# Reshaping a Nanobody Against a Transglycosylase

We began with a 116-residue nanobody, modelled lying across the strands and helices of a transglycosylase, with all three CDRs and some framework in contact.

The target sequence, possibly one domain of the protein: MKVTCDRCHKEFDNILKEKEKQIDGQCIIRTYLECPHCGEQYDVCYDSQSTLVLKKQIRRHTAMLGIIRDEHQYRRKLKDIEKKQKRLEREMKILQTKYCKYFEEKED

The starting binder: QLQLVESGGGLVQAGGSMRLSCAASGSIIFSYMGWHRQAPGKQRELVAAILAEKISYDDSVKGRFTISRDNTKNTVYLQMNSLKVEDTAVYYCARGGLGKTEFDYWGQGTQVTVSS

This is the structural model for those sequences.
Amino acid sequence: MKVTCDRCHKEFDNILKEKEKQIDGQCIIRTYLECPHCGEQYDVCYDSQSTLVLKKQIRRHTAMLGIIRDEHQYRRKLKDIEKKQKRLEREMKILQTKYCKYFEEKED
Amino acid sequence: QLQLVESGGGLVQAGGSMRLSCAASGSIIFSYMGWHRQAPGKQRELVAAILAEKISYDDSVKGRFTISRDNTKNTVYLQMNSLKVEDTAVYYCARGGLGKTEFDYWGQGTQVTVSS
Repeated sequence: MKVTCDRCHKEFDNILKEKEKQIDGQCIIRTYLECPHCGEQYDVCYDSQSTLVLKKQIRRHTAMLGIIRDEHQYRRKLKDIEKKQKRLEREMKILQTKYCKYFEEKED
Repeated sequence: QLQLVESGGGLVQAGGSMRLSCAASGSIIFSYMGWHRQAPGKQRELVAAILAEKISYDDSVKGRFTISRDNTKNTVYLQMNSLKVEDTAVYYCARGGLGKTEFDYWGQGTQVTVSS
């Protein structure tokens, strides 16, 4: 599915790109869309090592739900997944607020 | 568990309008959100999607359908105008993982029937 560039008004594919920088002693990853026609960029989200680990844990633990047969263990795993999801959302909001300006291009 | 609940479907005459809602059990601010539809005997197709500030539509609905979201209500909407009989389908709300463009979670679907 295609998106329309706000700058040049041409359509392009919805393909995510990543750029990383070392900031405050950690690797911060910006995920964005880029118009191939004019180079205009559109932010999607920001990740740190912590949010990447949380994403992997949520995927792995969600897959494990399909093999748990004990009702009590199943409910406990769901609660753990929900806690990790809430933490991930909080951390990603903080990253977006804190680090979006570090990826702004210089004049020219 | 992550839940998506669609509402707003029903019967409408051709040329009419209808708005679908999809309430999510958690925050949708960083999620790839989309509306899919499946007509009888056909494959499920992506109709509209939203990721961050970017919206995309299938060519068959451009200018007639509008996807939007309310991040404070964790709700995604599909406003459908100038409805055609060909728009008759079960409409599904779908949600991707945070920062992804693949859909991981699906609602139960809501029937939209457009009569001539």

Every structure and outcome here was computed rather than measured. Numbering runs sequentially along each chain, not by an antibody scheme.

In CDR1, Phe30 lay against target Cys45, Met92, Lys93 and Gln96. In CDR2, Leu51 and Lys54 met the target's strands, while CDR3 placed Leu98 against a helix and Thr101 against target Leu16. Framework Lys62 formed a salt bridge with target Glu11. Each trial changed the best design so far, which I'll call the incumbent.

## Trial 1

S27N changed a CDR1 serine resting on target Glu89, and Y105Q changed a CDR3 tyrosine with no consistent target contact. Together they were predicted to make a looser binder than the incumbent.

The variant could not be placed reliably on the target, so no contacts explained the loss. The starting design stayed.

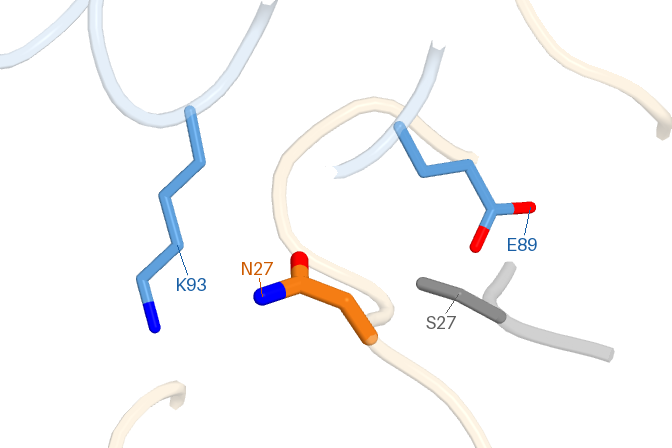
S27N is shown beside target Glu89 and Lys93, with the old side chain gray, the new one orange and target residues blue. Here and below, any dashes link polar atoms that lie close in one sampled model; the text follows the consensus of the predictions, so the two can differ.

## Trial 2

Next came L51Y, K54Y and K100F. Leu51 had touched target Val44. Lys54 had lain against target Val3, Leu33 and Tyr42, with a hydrogen bond to the Thr4 backbone and a salt bridge to Asp6. CDR3's Lys100 had sat near the like-charged target Arg59. Against the incumbent, the variant lost on predicted affinity.

Its position was uncertain. Three aromatic rings may have been too bulky, but I couldn't single one out.

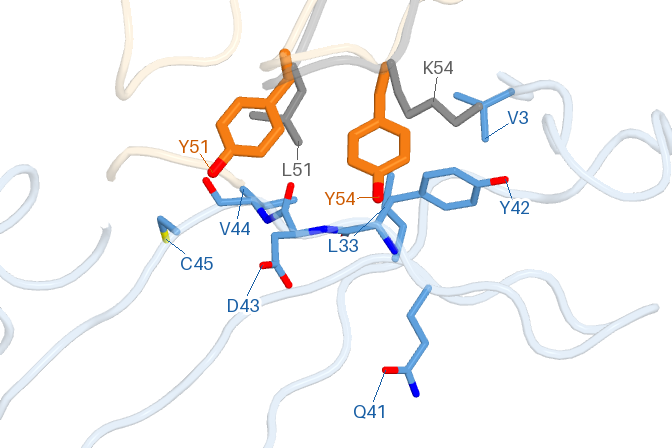
K54Y and L51Y are overlaid on the earlier pose near target Val3, Tyr42 and Val44.

## Trial 3

F30V shrank the ring lying between target Cys45 and the Met92 helix, while R95H replaced a CDR3 arginine that grazed target Gln85 and Glu89. With both in place, the binder was predicted to underperform the incumbent.

No dependable arrangement emerged. Valine plausibly covered too little of the ring's patch, though R95H could also have mattered.

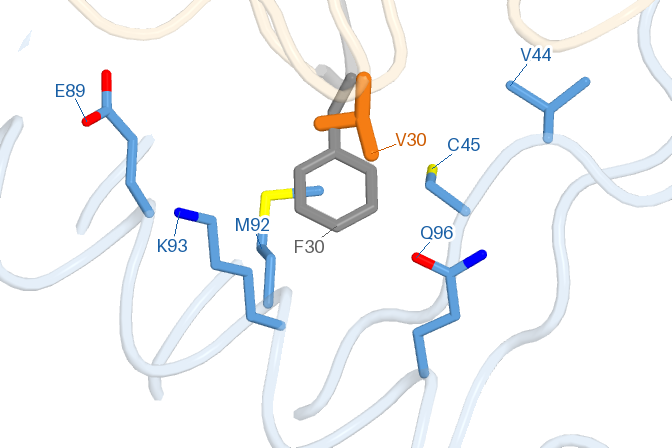
F30V is overlaid on the earlier pose near target Cys45, Met92, Lys93 and Gln96.

## Trial 4

I55G removed a CDR2 side chain that only brushed target Val3. My read of the prediction was a probable gain in affinity, and this became the incumbent.

Gly55 skimmed target Lys2 and Val3, and binder Lys54 lost contact with target Leu33. Those contacts hardly explained a gain. Perhaps glycine's backbone freedom let CDR2 settle more comfortably beside the target strand.

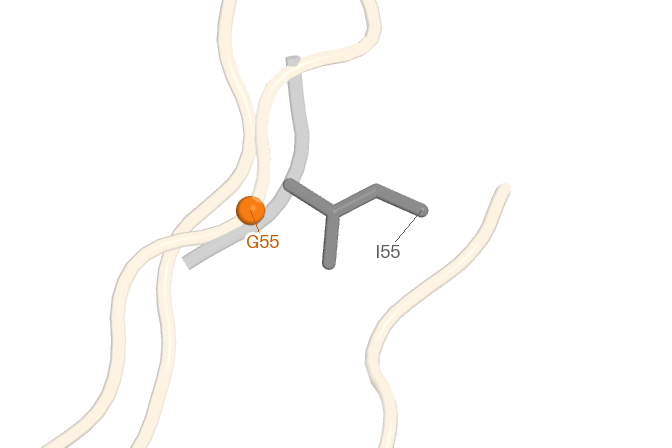
I55G is shown with no target residue close enough to draw.

## Trial 5

This trial combined S27V, L51K and G99K. Ser27 had touched target Glu89 and made a backbone hydrogen bond to it, and Leu51 had met target Val44. CDR3's Gly99 had lightly contacted target Leu16, Thr31, Val44 and Cys45. The changes were expected to leave the nanobody far less able to bind.

There was no trustworthy geometry to inspect. I suspect that lysines suited these largely nonpolar surroundings poorly, since burying a charge is costly.

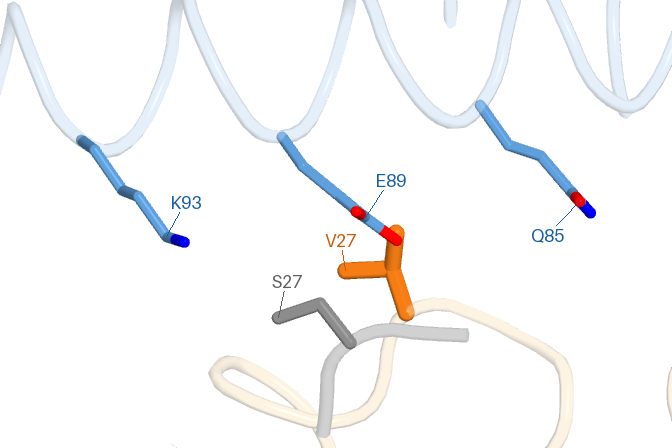
S27V is overlaid on the earlier pose near target Gln85, Glu89 and Lys93.

## Trial 6

F30D put an acid where the ring met target Cys45 and Met92, and K54H replaced the lysine paired with target Asp6. In the modelling, the pair made a far looser binder than the incumbent.

The variant found no convincing placement. A short, charged aspartate seemed a poor substitute for a broad hydrophobic surface, although histidine's share remained unknown.

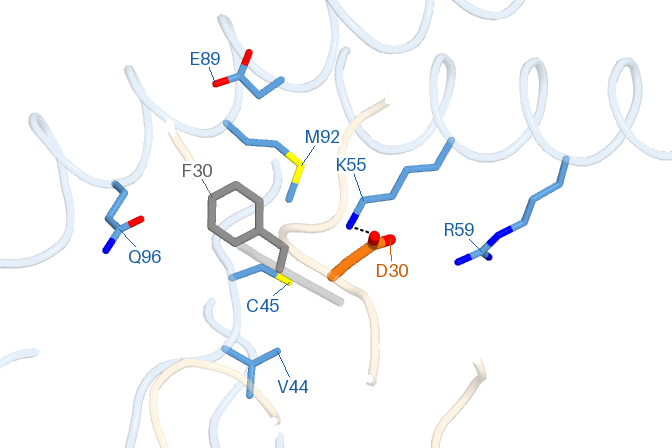
F30D is shown with target Cys45, Glu89, Met92 and Gln96.

## Trial 7

S31N, K54L and L98P altered one residue in each CDR. Ser31 had no lasting target contact. Lys54 had touched target Val3 and Tyr42 while bonding to Thr4 and Asp6, and Leu98 had leaned on target Leu88 and Met92. This variant won on predicted affinity by a wide margin, and all three changes were carried forward.

Asn31 still had no regular partner. Leu54 nestled against target Val3, Asp6, Phe12 and Tyr42. Pro98 met target Lys55 and Met92, its backbone hydrogen-bonding to that lysine. Hydrophobic packing may have outweighed the lost salt bridge, and proline may have steadied CDR3, but this trial couldn't divide the credit.

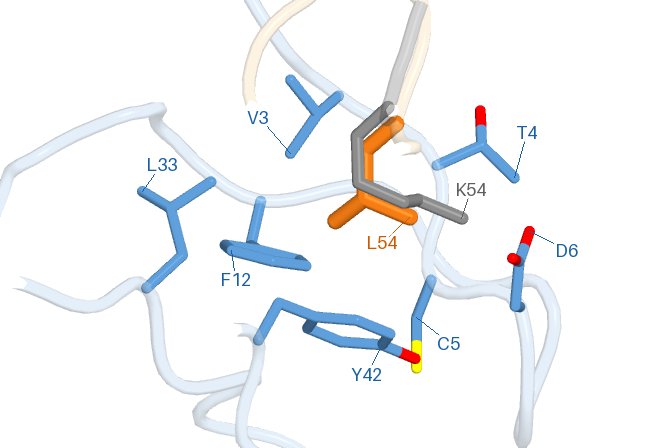
K54L is shown among target Val3, Asp6, Phe12 and Tyr42.

## Trial 8

P98G removed the ring resting on target Lys55 and Met92. With glycine in place, the binder was computed to fall far short of the incumbent.

Gly98 held no stable contact, and binder Thr101 left target Leu16. Binder Ser27 gained a backbone hydrogen bond to target Glu89, and binder Ala52 met target Val44. Those additions apparently couldn't offset lost packing and a presumably floppier CDR3.

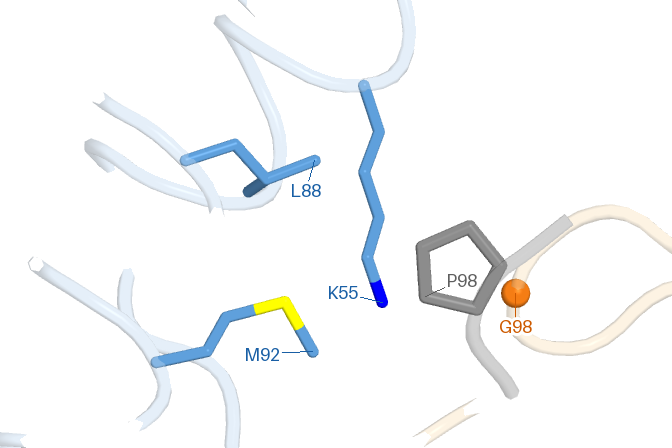
P98G is shown near target Lys55, Leu88 and Met92.

## Trial 9

P98V replaced the same proline, beside target Lys55 and Met92, with a branched hydrophobic residue. I read the prediction as a probable large loss in affinity.

Val98 kept both packing partners but lacked the backbone hydrogen bond, while binder Ala52 again reached target Val44. Hydrophobic contact alone therefore seemed insufficient, and proline's constrained backbone probably mattered.

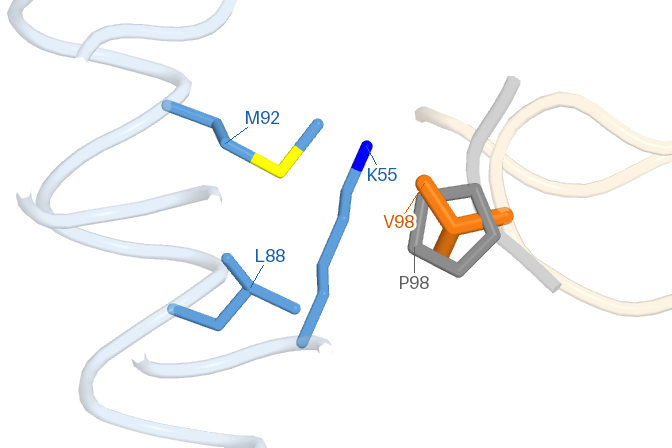
P98V is shown near target Lys55, Leu88 and Met92.

## Trial 10

L54V shortened the leucine touching target Val3, Asp6, Phe12 and Tyr42. S56D changed a CDR2 serine lying against target Met1 and Val3. The pair was expected to leave the nanobody much less able to bind.

Its orientation stayed unresolved. Valine may have lacked reach, or aspartate may have been unwelcome beside nonpolar side chains.

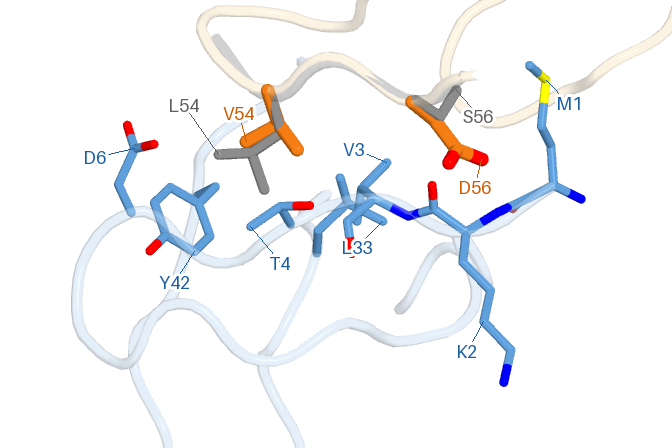
L54V and S56D are overlaid on the earlier pose near target Met1, Val3 and Tyr42.

## Trial 11

Here the changes were F30W, L54I and D58I. Phe30 had touched target Cys45, Met92, Lys93 and Gln96, Leu54 had occupied the patch around target Phe12, and CDR2's Asp58 had grazed target Met1. The predicted result was a looser binder than the incumbent.

Trp30 added contact with target Glu89 and a hydrogen bond to Gln96. Ile54 traded target Asp6 and Phe12 for Leu33, Ile58 remained peripheral, and binder Ala52 met target Tyr42. Isoleucine's different branching may have cost more than the new contacts returned, though no change was isolated.

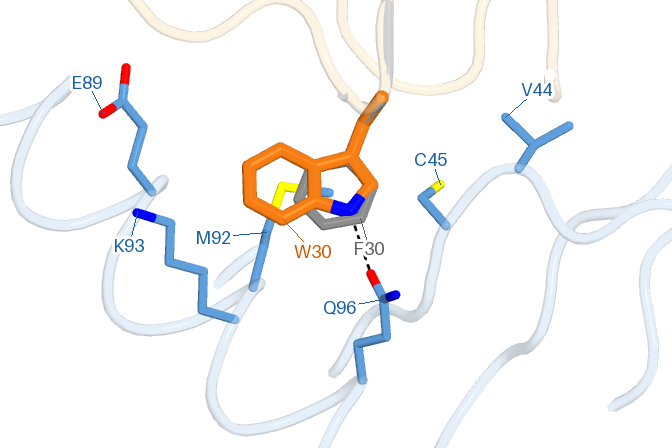
F30W is shown with target Cys45, Glu89, Met92 and Gln96.

## Trial 12

A52K enlarged a CDR2 alanine at the fringe of target Tyr42, Asp43 and Val44, while S56N replaced the serine on target Met1 and Val3. Against the incumbent, this variant lost heavily on computed affinity.

Lys52 pressed against target Asp43 and Val44, Asn56 hydrogen-bonded to the target's Lys2 backbone, and binder Ser27 to target Glu89. However, binder Phe30 lost target Gln96, and binder Leu54 lost target Phe12. The larger residues may have nudged the nanobody away from more valuable packing.

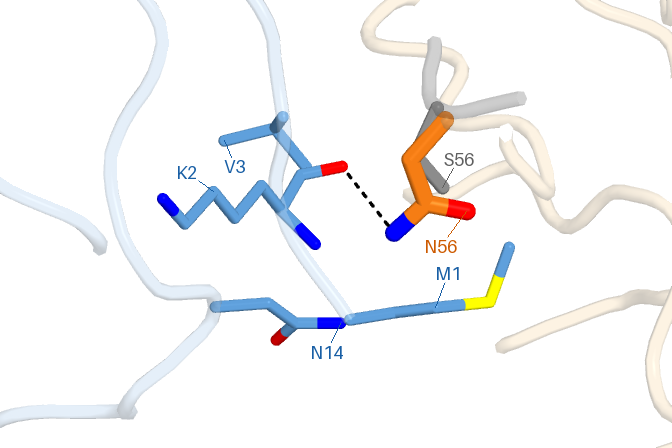
S56N is shown beside target Met1, Lys2 and Val3.

## Trial 13

Y32H replaced a CDR1 tyrosine hydrogen-bonded to target Asn14, and E53G removed a CDR2 glutamate near target Asp6. With both in place, the binder was predicted to outperform the incumbent, and it took over.

His32 only brushed target Asn14, Gly53 scarcely reached target Asp6, and binder Ala52 gained contact with target Tyr42. Relieving repulsion between two acids was a plausible reason, though the histidine could have contributed.

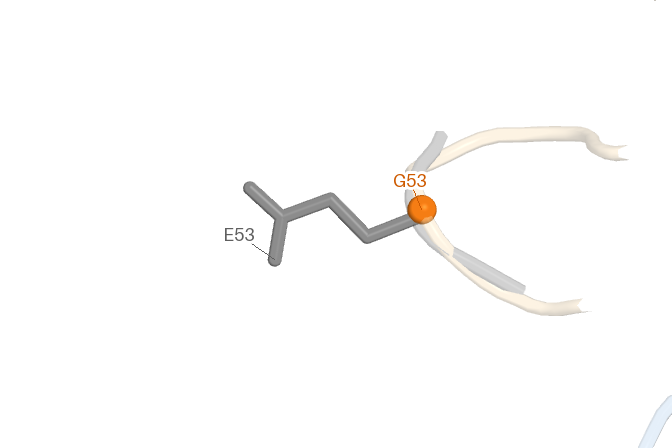
E53G is shown with no target residue near enough to draw.

## Trial 14

S27E changed the serine on target Glu89, and L54H changed the leucine against target Val3, Asp6, Phe12 and Tyr42. My read of the modelling was a probable steep drop in affinity.

Glu27 formed a salt bridge with target Lys93 and a backbone hydrogen bond to Glu89, but also brought like charge near that glutamate. His54 hydrogen-bonded to target Asp6 and lost Phe12. Binder Ala52 left target Tyr42, and the incumbent's backbone hydrogen bond between Gly55 and target Thr4 disappeared. The new polar contacts apparently couldn't repay the disturbed CDR2 fit.

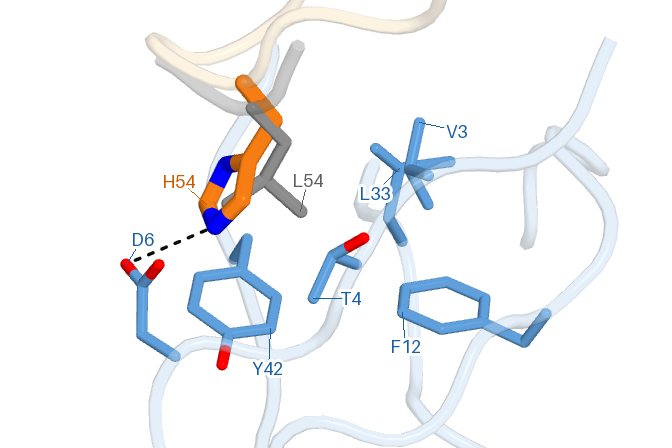
L54H is shown among target Val3, Asp6, Phe12 and Tyr42.

## Trial 15

G55P replaced the glycine bonded to target Thr4, and P98V replaced the proline on target Lys55 and Met92. The combination was expected to leave the nanobody less able to bind.

Pro55 preserved the backbone bond, and Val98 kept both partners while adding target Cys45. The contacts didn't explain the loss, although it agreed in direction with P98V alone.

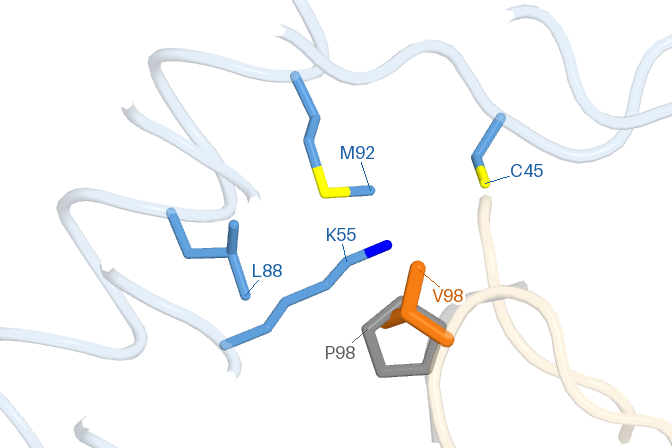
P98V is shown with target Cys45, Lys55 and Met92.

## Trial 16

F30V trimmed the ring spanning target Cys45, Met92, Lys93 and Gln96, and G55D changed the glycine paired with target Thr4. Together they likely made a far looser binder, according to the prediction.

Asp55 retained the backbone bond, but Val30 reached only target Cys45. Losing the helix contacts seemed the simplest explanation, though aspartate may have added a cost.

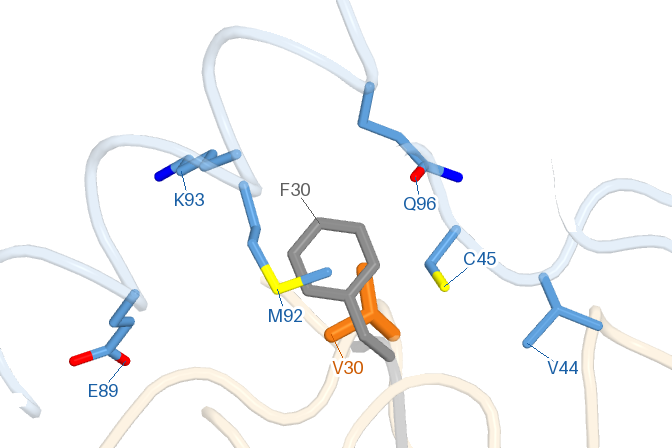
F30V is shown near target Cys45, Met92, Lys93 and Gln96.

## The best design and what this target wants

The design from trial 13 ranked highest, with predicted binding far better than the start's. It carried S31N, Y32H, E53G, K54L, I55G and L98P.

Its sequence: QLQLVESGGGLVQAGGSMRLSCAASGSIIFNHMGWHRQAPGKQRELVAAILAGLGSYDDSVKGRFTISRDNTKNTVYLQMNSLKVEDTAVYYCARGGPGKTEFDYWGQGTQVTVSS

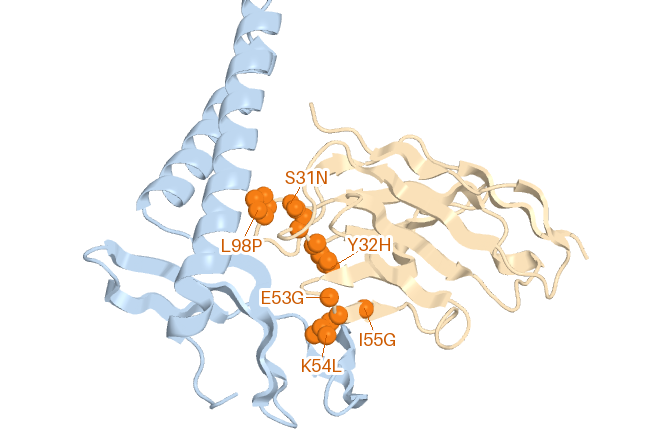
The whole final complex is shown with the target pale blue, the binder pale orange and side chains that differ from the start as orange spheres.

Its confidently modelled interface suggested three main anchors. The predictions favored phenylalanine at binder position 30, spanning target Cys45 and the Met92 helix; leucine at 54, against target Val3, Phe12 and Tyr42; and proline at 98, against target Lys55 and Met92. Of these, only the proline was tested by single changes.

Around them, the predictions favored a compact CDR2, with hydrophobic Leu51 on target Leu33 and Val44, small residues at 52, 53 and 56, and Gly55 pairing its backbone with target Thr4. Variants fared worse when they put charge beside nonpolar patches, resized the ring at 30, or gave up Leu54 or Pro98. Extra hydrogen bonds did not appear to compensate when that close fit was disturbed.